A nanobody against a CBS domain-containing protein from Catellatospora

The target was a CBS domain-containing protein from Catellatospora, or possibly one domain of it. Its binding site spanned a helix with mixed charged and hydrophobic side chains, nearby strands and several loops.

Target sequence: MDMLMVRDIMTGAPIHVDRQAPMVDVARLMREHGIDDVLVTDGDKLLGVVTARDLVLALADDLDPHNTTAEDLAGPEPISVHAEDGVDEAVRLMRAHELHRLPVLEAERVVGMVTWIDVDRPTGRADR

Starting nanobody (VHH) sequence: EVQLVESGGGLVQAGGSLRLSCVASGITISNNLMAWYRQPPGNERDWVATILNDGTSYADSVKGRFTVSRDNAKNTLYLQMNSLEPEDTATYYCWDNDNRIWGQGTLVTVSS

Structure prediction before any mutation:
């Protein structure tokens, strides 16, 4: 039984870009942070996600990395979790969708990220 | 308390030059992805230039004419704009991507 909420274990600094940011900035953030996805936001509102595969497909389609925006590239709103959900819901979603990270929302606002490391660490499963 | 303040806009003739400054306070911008955007009258905000670490990138429309740079000691982002064209007329905004903060904007008007 786990009484922790996602807000209790999440990080508050998701890697993101503005909706009008160029594709080249998305790629640079992936390289700089060693990540395979970047959130696309308008202010705090989550609009979608760009994945490394999206960048590969964009390259294959001969899209201009300086004139293509993050919003143009973004797939549908990603699988996410609410800040008030229990940690077990984050674990369930990560396993069901084979995801390593979930955006954390309050209403439509992106307030953080939770990773499989975050959900494993505070449960003390190694110490059980 | 945390803000970005742009300055250096104004009226300039086509072919002229301006240098925009963006001073950050309450945050340190030296390792952040920083960018300039512009909003032409009646249009959406468009990306102009980005700096991350020592790497820079530019929109095709400004490449070769604009240079983005950063002075970490002064916590200041710059945009040097040369060979200005009437199409460069816009309000220019400084953007800190890491903190999701916009500056207030500075108006650049390029007369033909």
């Amino acid at each position: 039984m786990d009484m922790l909420m996602v807000r209790d274990i999440m990080t508050g600094a998701p890697i993101h870009v503005d909706r009008q940011a160029p594709m080249v900035d998305v790629a640079r953030l992936m390289r700089e942070h060693g990540i395979d996805d970047v959130l696309v936001t308008d202010g705090d509102k989550l609009l979608g996600v760009v994945t490394a595969r999206d960048l590969v497909l964009a390259l294959a389609d001969d899209l201009d990395p300086h004139n293509t925006t993050a919003e143009d590239l973004a797939g549908p709103e990603p699988i996410s979790v609410h800040a008030e959900d229990g940690v077990d819901e984050a674990v369930r979603l990560m396993r069901a969708h084979e995801l390593h990270r979930l955006p954390v929302l309050e209403a439509e606002r992106v307030v953080g990220m939770v990773t499989w490391i975050d959900v494993d660490r505070p449960t003390g499963r190694a110490d059980r | 308390e945390v803000q970005l303040v742009e300055s250096g806009g104004g009226l300039v003739q086509a072919g002229g030059s301006l240098r925009l400054s963006c001073v950050a306070s309450g945050i340190t911008i030296s390792n952040n992805l920083m960018a300039w955007y512009r909003q032409p009258p009646g249009n959406e905000r468009d990306w102009v230039a980005t700096i991350l670490n020592d790497g820079t990138s530019y929109a095709d429309s400004v490449k070769g004419r604009f240079t983005v740079s950063r002075d970490n000691a002064k916590n200041t982002l710059y945009l040097q704009m040369n060979s200005l064209e009437p199409e460069d007329t816009a309000t220019y905004y400084c953007w800190d991507n890491d903190n999701r903060i916009w500056g207030q904007g500075t108006l650049v008007t390029v007369s033909s």

All structures and outcomes here were computed, with designs judged at their predicted interfaces, and none was measured. Residues are numbered sequentially along each chain, without an antibody numbering scheme.

In the starting model, the binder's CDR1 and CDR2 loops met the target helix at Asp25, Arg28, Leu29 and Glu32. CDR3 reached target His16, Asp18 and Asp44, while the framework lay against target Gln20, Pro22 and His66. Each mutant was made from, and compared with, the best design so far, called the working design.

On this prediction, p.Leu33Ile + p.Leu52Gln would make binding much weaker. Binder Leu33 had rested against target Asp25 and Leu29, and binder Leu52 against target Arg28 and Glu32. The mutant could not be placed reliably. Isoleucine branches closer to the backbone and glutamine is polar, so either might have spoiled the fit against the helix.

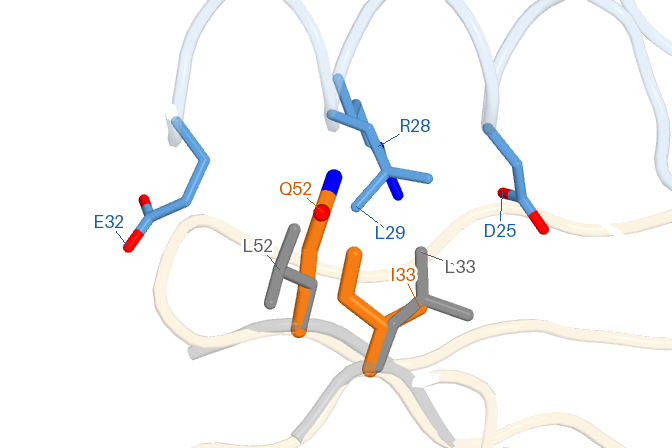
Edits p.Leu33Ile + p.Leu52Gln, with old side chains in gray, new ones in orange and target Asp25, Arg28, Leu29 and Glu32 in blue. These views use one predicted model apiece and draw its polar contacts as dashes; the description keeps to bonds found in a majority of the models.

In a word, the prediction for p.Leu33Ile + p.Tyr58Arg was worse, and by a wide margin. Binder Tyr58 had only grazed target His66, and again no dependable pose emerged. The shared isoleucine was a natural suspect, but it was never tried alone, so the blame stayed unassigned.

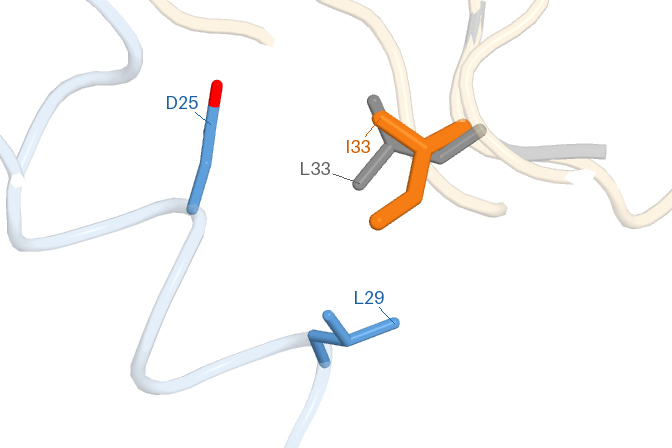
Edit p.Leu33Ile beside target Asp25 and Leu29.

Introduced into this binder, p.Ser57Val was a large setback for predicted binding. The serine had hydrogen-bonded to target Arg28, and the mutant had no trustworthy placement. Valine lacks a hydroxyl and adds a branch, so lost bonding or crowding could have been responsible.

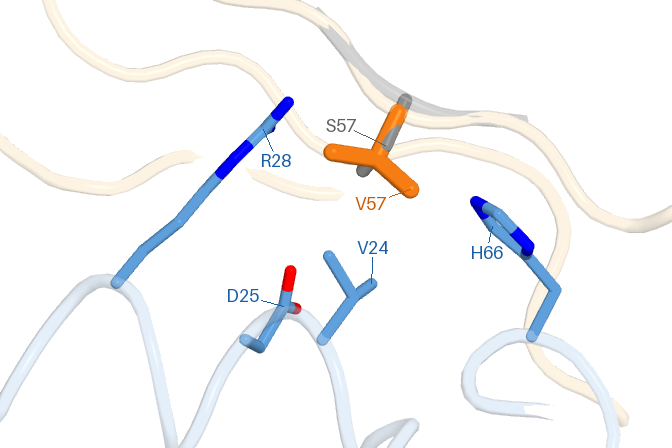
Edit p.Ser57Val among target Val24, Asp25, Arg28 and His66.

In the p.Thr50Ser mutant, modelled recognition of the target was better. Binder Thr50 had both hydrogen-bonded to target Asp25 and pressed against it, whereas serine kept only the bond. The hydroxyl seemed to be the useful part, with threonine's methyl group perhaps awkward beside a carboxylate. This mutant became the working design.

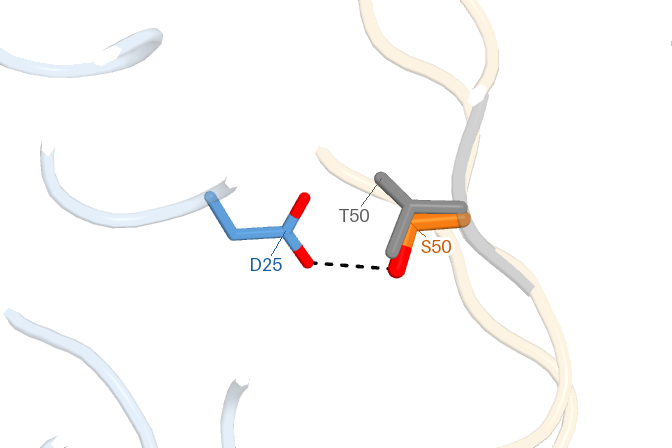
Edit p.Thr50Ser beside target Asp25.

The p.Thr56Ser mutant was predicted to come out about level with the working design. Binder residue 56 by now only brushed target Arg28, and did so with either side chain, so the methyl group apparently mattered little. The edit was not adopted at this step.

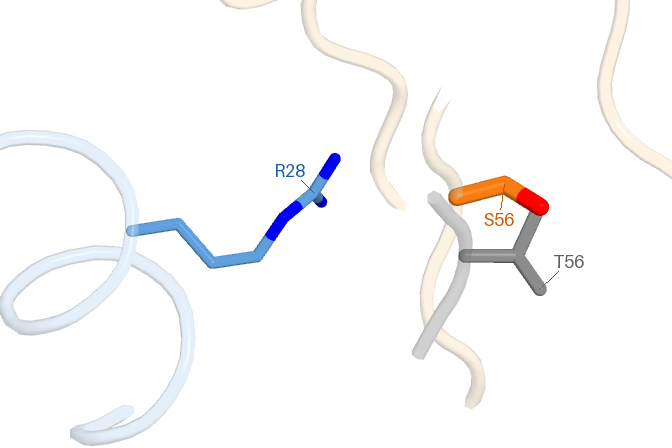
Edit p.Thr56Ser beside target Arg28.

With p.Leu52Ile + p.Asp98Phe, predicted engagement with the target faded. Binder Ile52 still lay against target Arg28 and Glu32, and binder Phe98 skimmed target His16 as the aspartate had. Elsewhere, binder Asn97 lost a hydrogen bond to the backbone of target Asp18. The contacts at the edited positions did not explain the decline, and the pair was dropped.

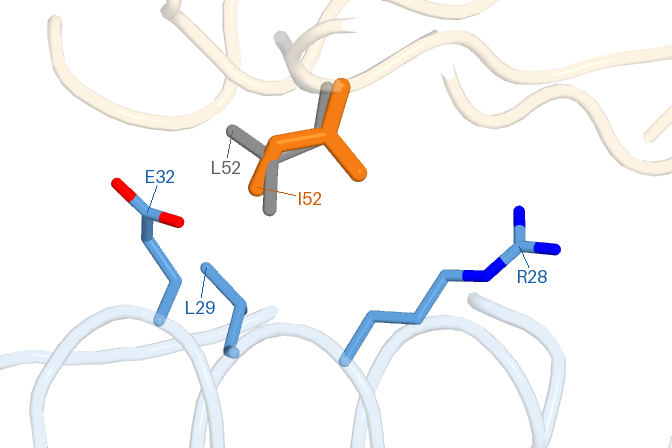
Edit p.Leu52Ile beside target Arg28, Leu29 and Glu32.

According to the model, p.Asp98Leu would make binding much weaker. Binder Asp98 had made only glancing contact with target His16, yet the mutant lacked a reliable pose. So light a contact did not account for this, though the aspartate may have supported the shape of CDR3 or suited a solvent-facing position.

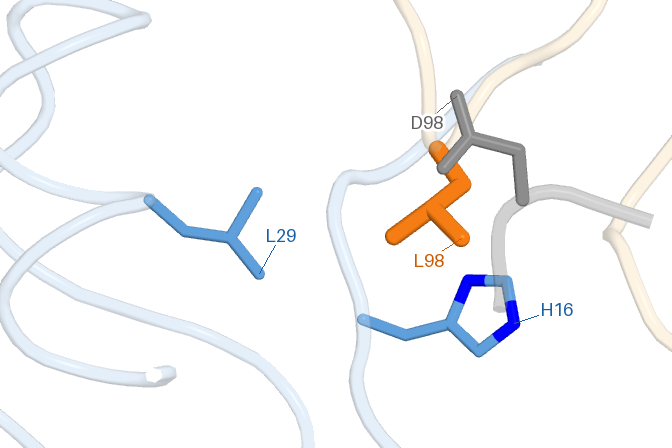
Edit p.Asp98Leu with target His16 and Leu29.

The computed verdict on p.Asn53Met + p.Ser57Gly was, in short, far worse. In the working design, binder Asn53 hydrogen-bonded to target Glu32, and binder Ser57 now to target Asp25. Both bonds vanished, leaving methionine just touching Glu32 and glycine just touching target Arg28. The bond from binder Asn97 to target Asp18 also went. Removing two polar links to the helix plausibly hurt, and glycine may have loosened CDR2.

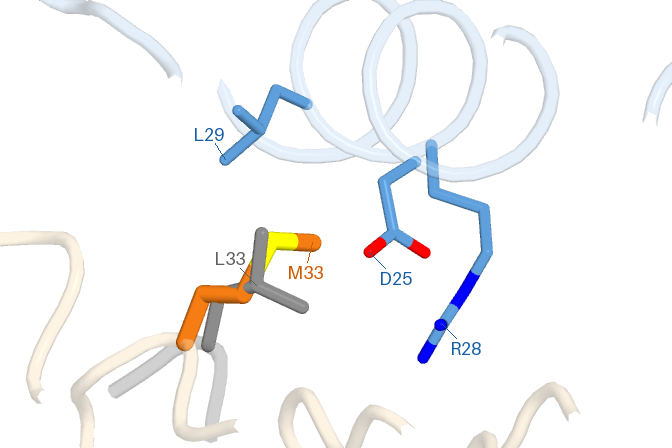
Edit p.Leu33Met with target Asp25, Arg28 and Leu29.

Just before that double mutant, p.Leu33Met had been introduced into the same working design and was a neutral change for predicted binding. Methionine lay against target Asp25 and Leu29 as leucine had, suggesting that a flexible hydrophobic chain of similar size could fill the same space. Neither mutant was carried forward.

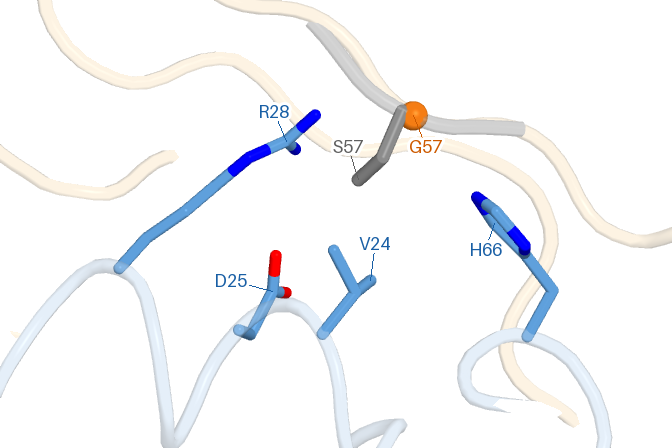
Edit p.Ser57Gly among target Val24, Asp25, Arg28 and His66.

In the p.Gly55Arg mutant, predicted recognition was far poorer. Binder Gly55 had sat at the fringe of target Arg28, and the mutant could not be docked with confidence. A bulky positive side chain might have been repelled there, or the CDR2 turn might have needed glycine's backbone freedom.

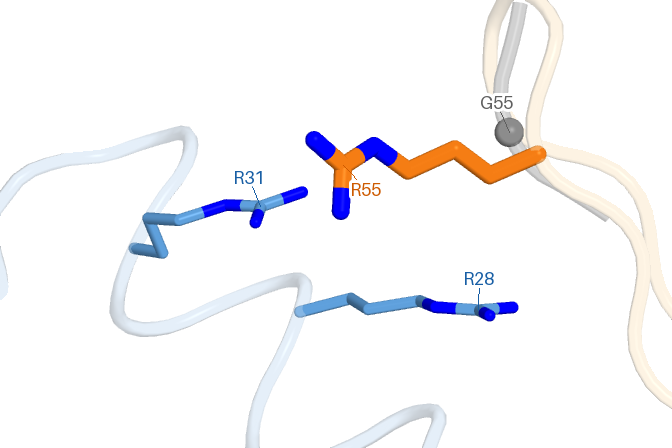
Edit p.Gly55Arg near target Arg28 and Arg31.

If tested, p.Asp98Leu + p.Arg100Lys would be expected to fall far behind the working design. Binder Leu98 still only grazed target His16. Binder Lys100 kept arginine's salt bridge to target Asp44, its bond to the Gly43 backbone and its packing against His16, but lost the hydrogen bond to that histidine. The pose shifted, and binder Asn97 lost its bond to target Asp18. Since p.Asp98Leu had been very damaging alone, the lysine's share was unclear.

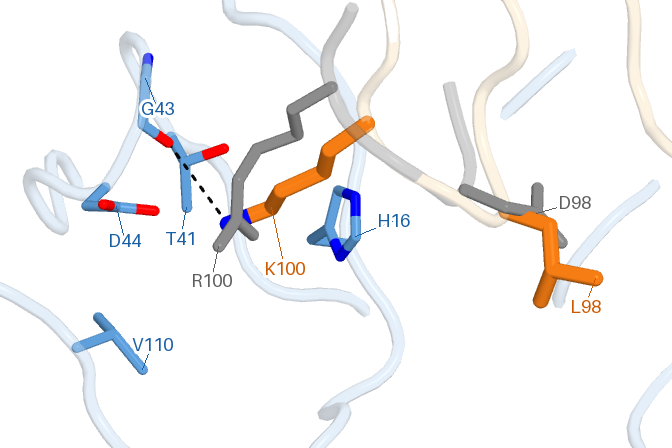
Edits p.Asp98Leu + p.Arg100Lys with target His16, Thr41, Gly43 and Asp44.

With p.Asn53Gly, modelled engagement remained about steady. Glycine gave up the hydrogen bond to target Glu32 and made no consistent contact. The bonds from binder Asn97 to target Asp18 and from binder Arg100 to target His16 also disappeared. These bonds therefore looked dispensable here, a warning against blaming earlier declines on their loss alone. The working design kept Asn53.

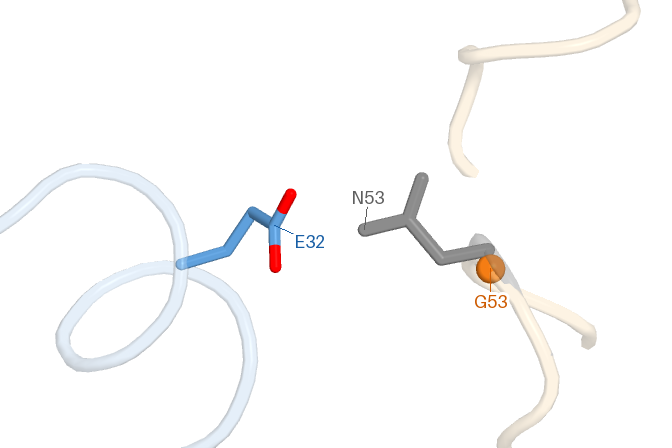
Edit p.Asn53Gly beside target Glu32.

On this prediction, p.Thr56Ser + p.Trp95His would make binding much stronger. Binder Ser56 still just brushed target Arg28, and binder His95 lay against target Asp18 as tryptophan had. Binder Arg100, however, gained packing against target Gly43 and Asp44. Because p.Thr56Ser alone had been neutral, the gain pointed to the histidine, at least alongside Ser56. A smaller, more polar ring may have suited the aspartate and let CDR3 settle closer. Both edits entered the working design.

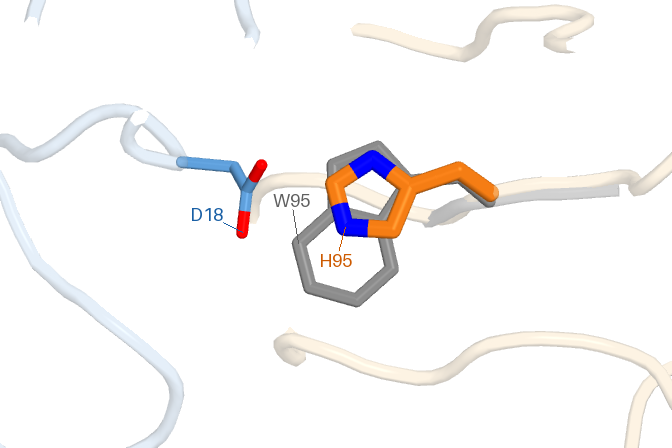
Edit p.Trp95His beside target Asp18.

Summed up briefly, the prediction for p.Ser50Thr + p.Arg100Ile was far worse. Binder Ser50 had bonded to target Asp25, and binder Arg100 had engaged target His16, Gly43 and Asp44. No credible pose remained. Isoleucine could not have supplied the salt bridge, but the return to threonine also undid an earlier gain, so both edits may have contributed.

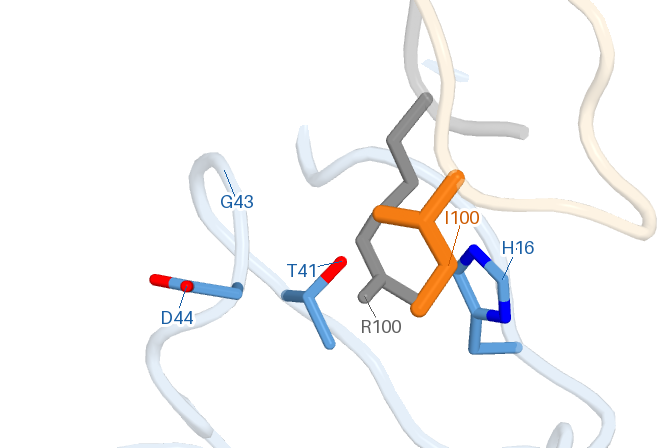
Edit p.Arg100Ile with target His16, Thr41, Gly43 and Asp44.

Introduced together, p.Leu33Pro + p.Asn97Trp were a severe setback for predicted binding. Binder Leu33 had lain on the helix, and binder Asn97 had bonded to the backbone of target His16 and Asp18. The mutant moved to another surface, with its proline against target His100 and Trp116, and its tryptophan against those and target Met94, Arg95 and Asp120. These new contacts probably reflected a lost fit at the original site, which either edit could have caused.

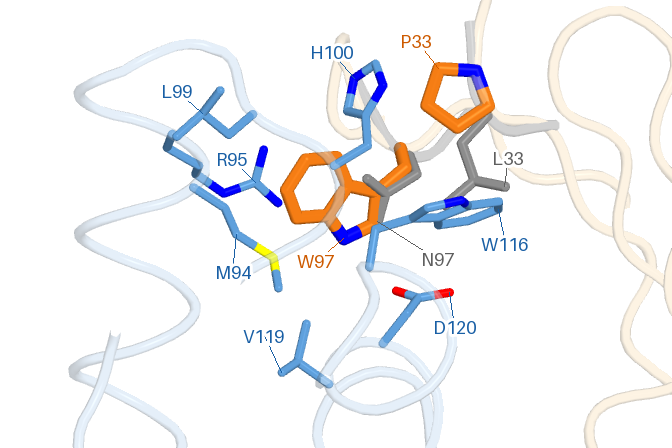
Edits p.Leu33Pro + p.Asn97Trp with target Met94, Arg95, His100, Trp116 and Asp120.

In the p.Ser50Gln + p.Ser57Glu mutant, computed recognition was far poorer. Binder Ser50 had bonded to target Asp25, while binder Ser57 by then rested against target Val24. The mutant's placement was uncertain. Longer side chains may have crowded the helix, and glutamate would have brought a negative charge near Asp25.

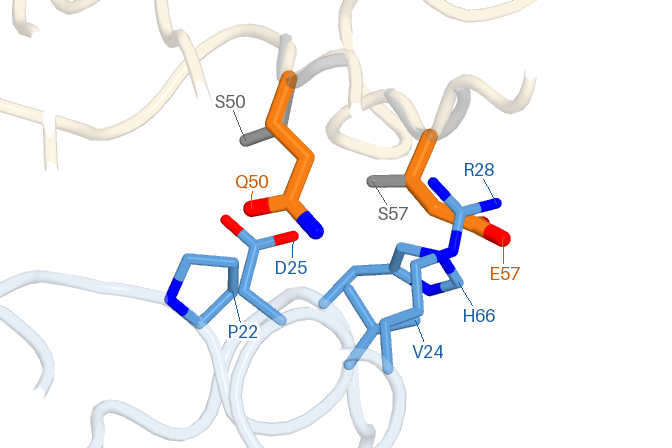
Edits p.Ser50Gln + p.Ser57Glu among target Pro22, Val24, Asp25, Arg28 and His66.

The best design overall carried p.Thr50Ser + p.Thr56Ser + p.Trp95His. It was predicted to be far better than the start, with a confidently modelled interface.

Final sequence: EVQLVESGGGLVQAGGSLRLSCVASGITISNNLMAWYRQPPGNERDWVASILNDGSSYADSVKGRFTVSRDNAKNTLYLQMNSLEPEDTATYYCHDNDNRIWGQGTLVTVSS

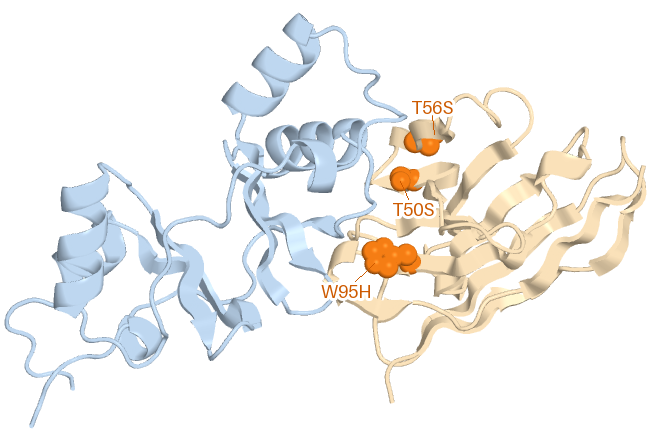
The final complex, with the target in pale blue, the binder in pale orange and the side chains from p.Thr50Ser + p.Thr56Ser + p.Trp95His as orange spheres.

Against this target's helix, the predictions favored small hydroxyl side chains, with serine at binder positions 50 and 57, along with leucine or methionine at 33, leucine at 52 and glycine at 55. Position 53 tolerated glycine, and 56 tolerated serine. In CDR3 they favored histidine over tryptophan at 95, facing target Asp18. The best design also retained binder Asn97 along the target backbone, Asp98 beside it and Arg100 reaching target Asp44, while framework Tyr37 and Trp47, never varied, covered target Gln20, Pro22 and His66. The predictions disfavored valine at binder position 57, arginine at 55 and leucine at 98. Less certainly, since these came only in pairs, they argued against isoleucine or proline at 33, long side chains at 50 or 57, glycine at 57, and replacing Leu52, Asn97 or Arg100.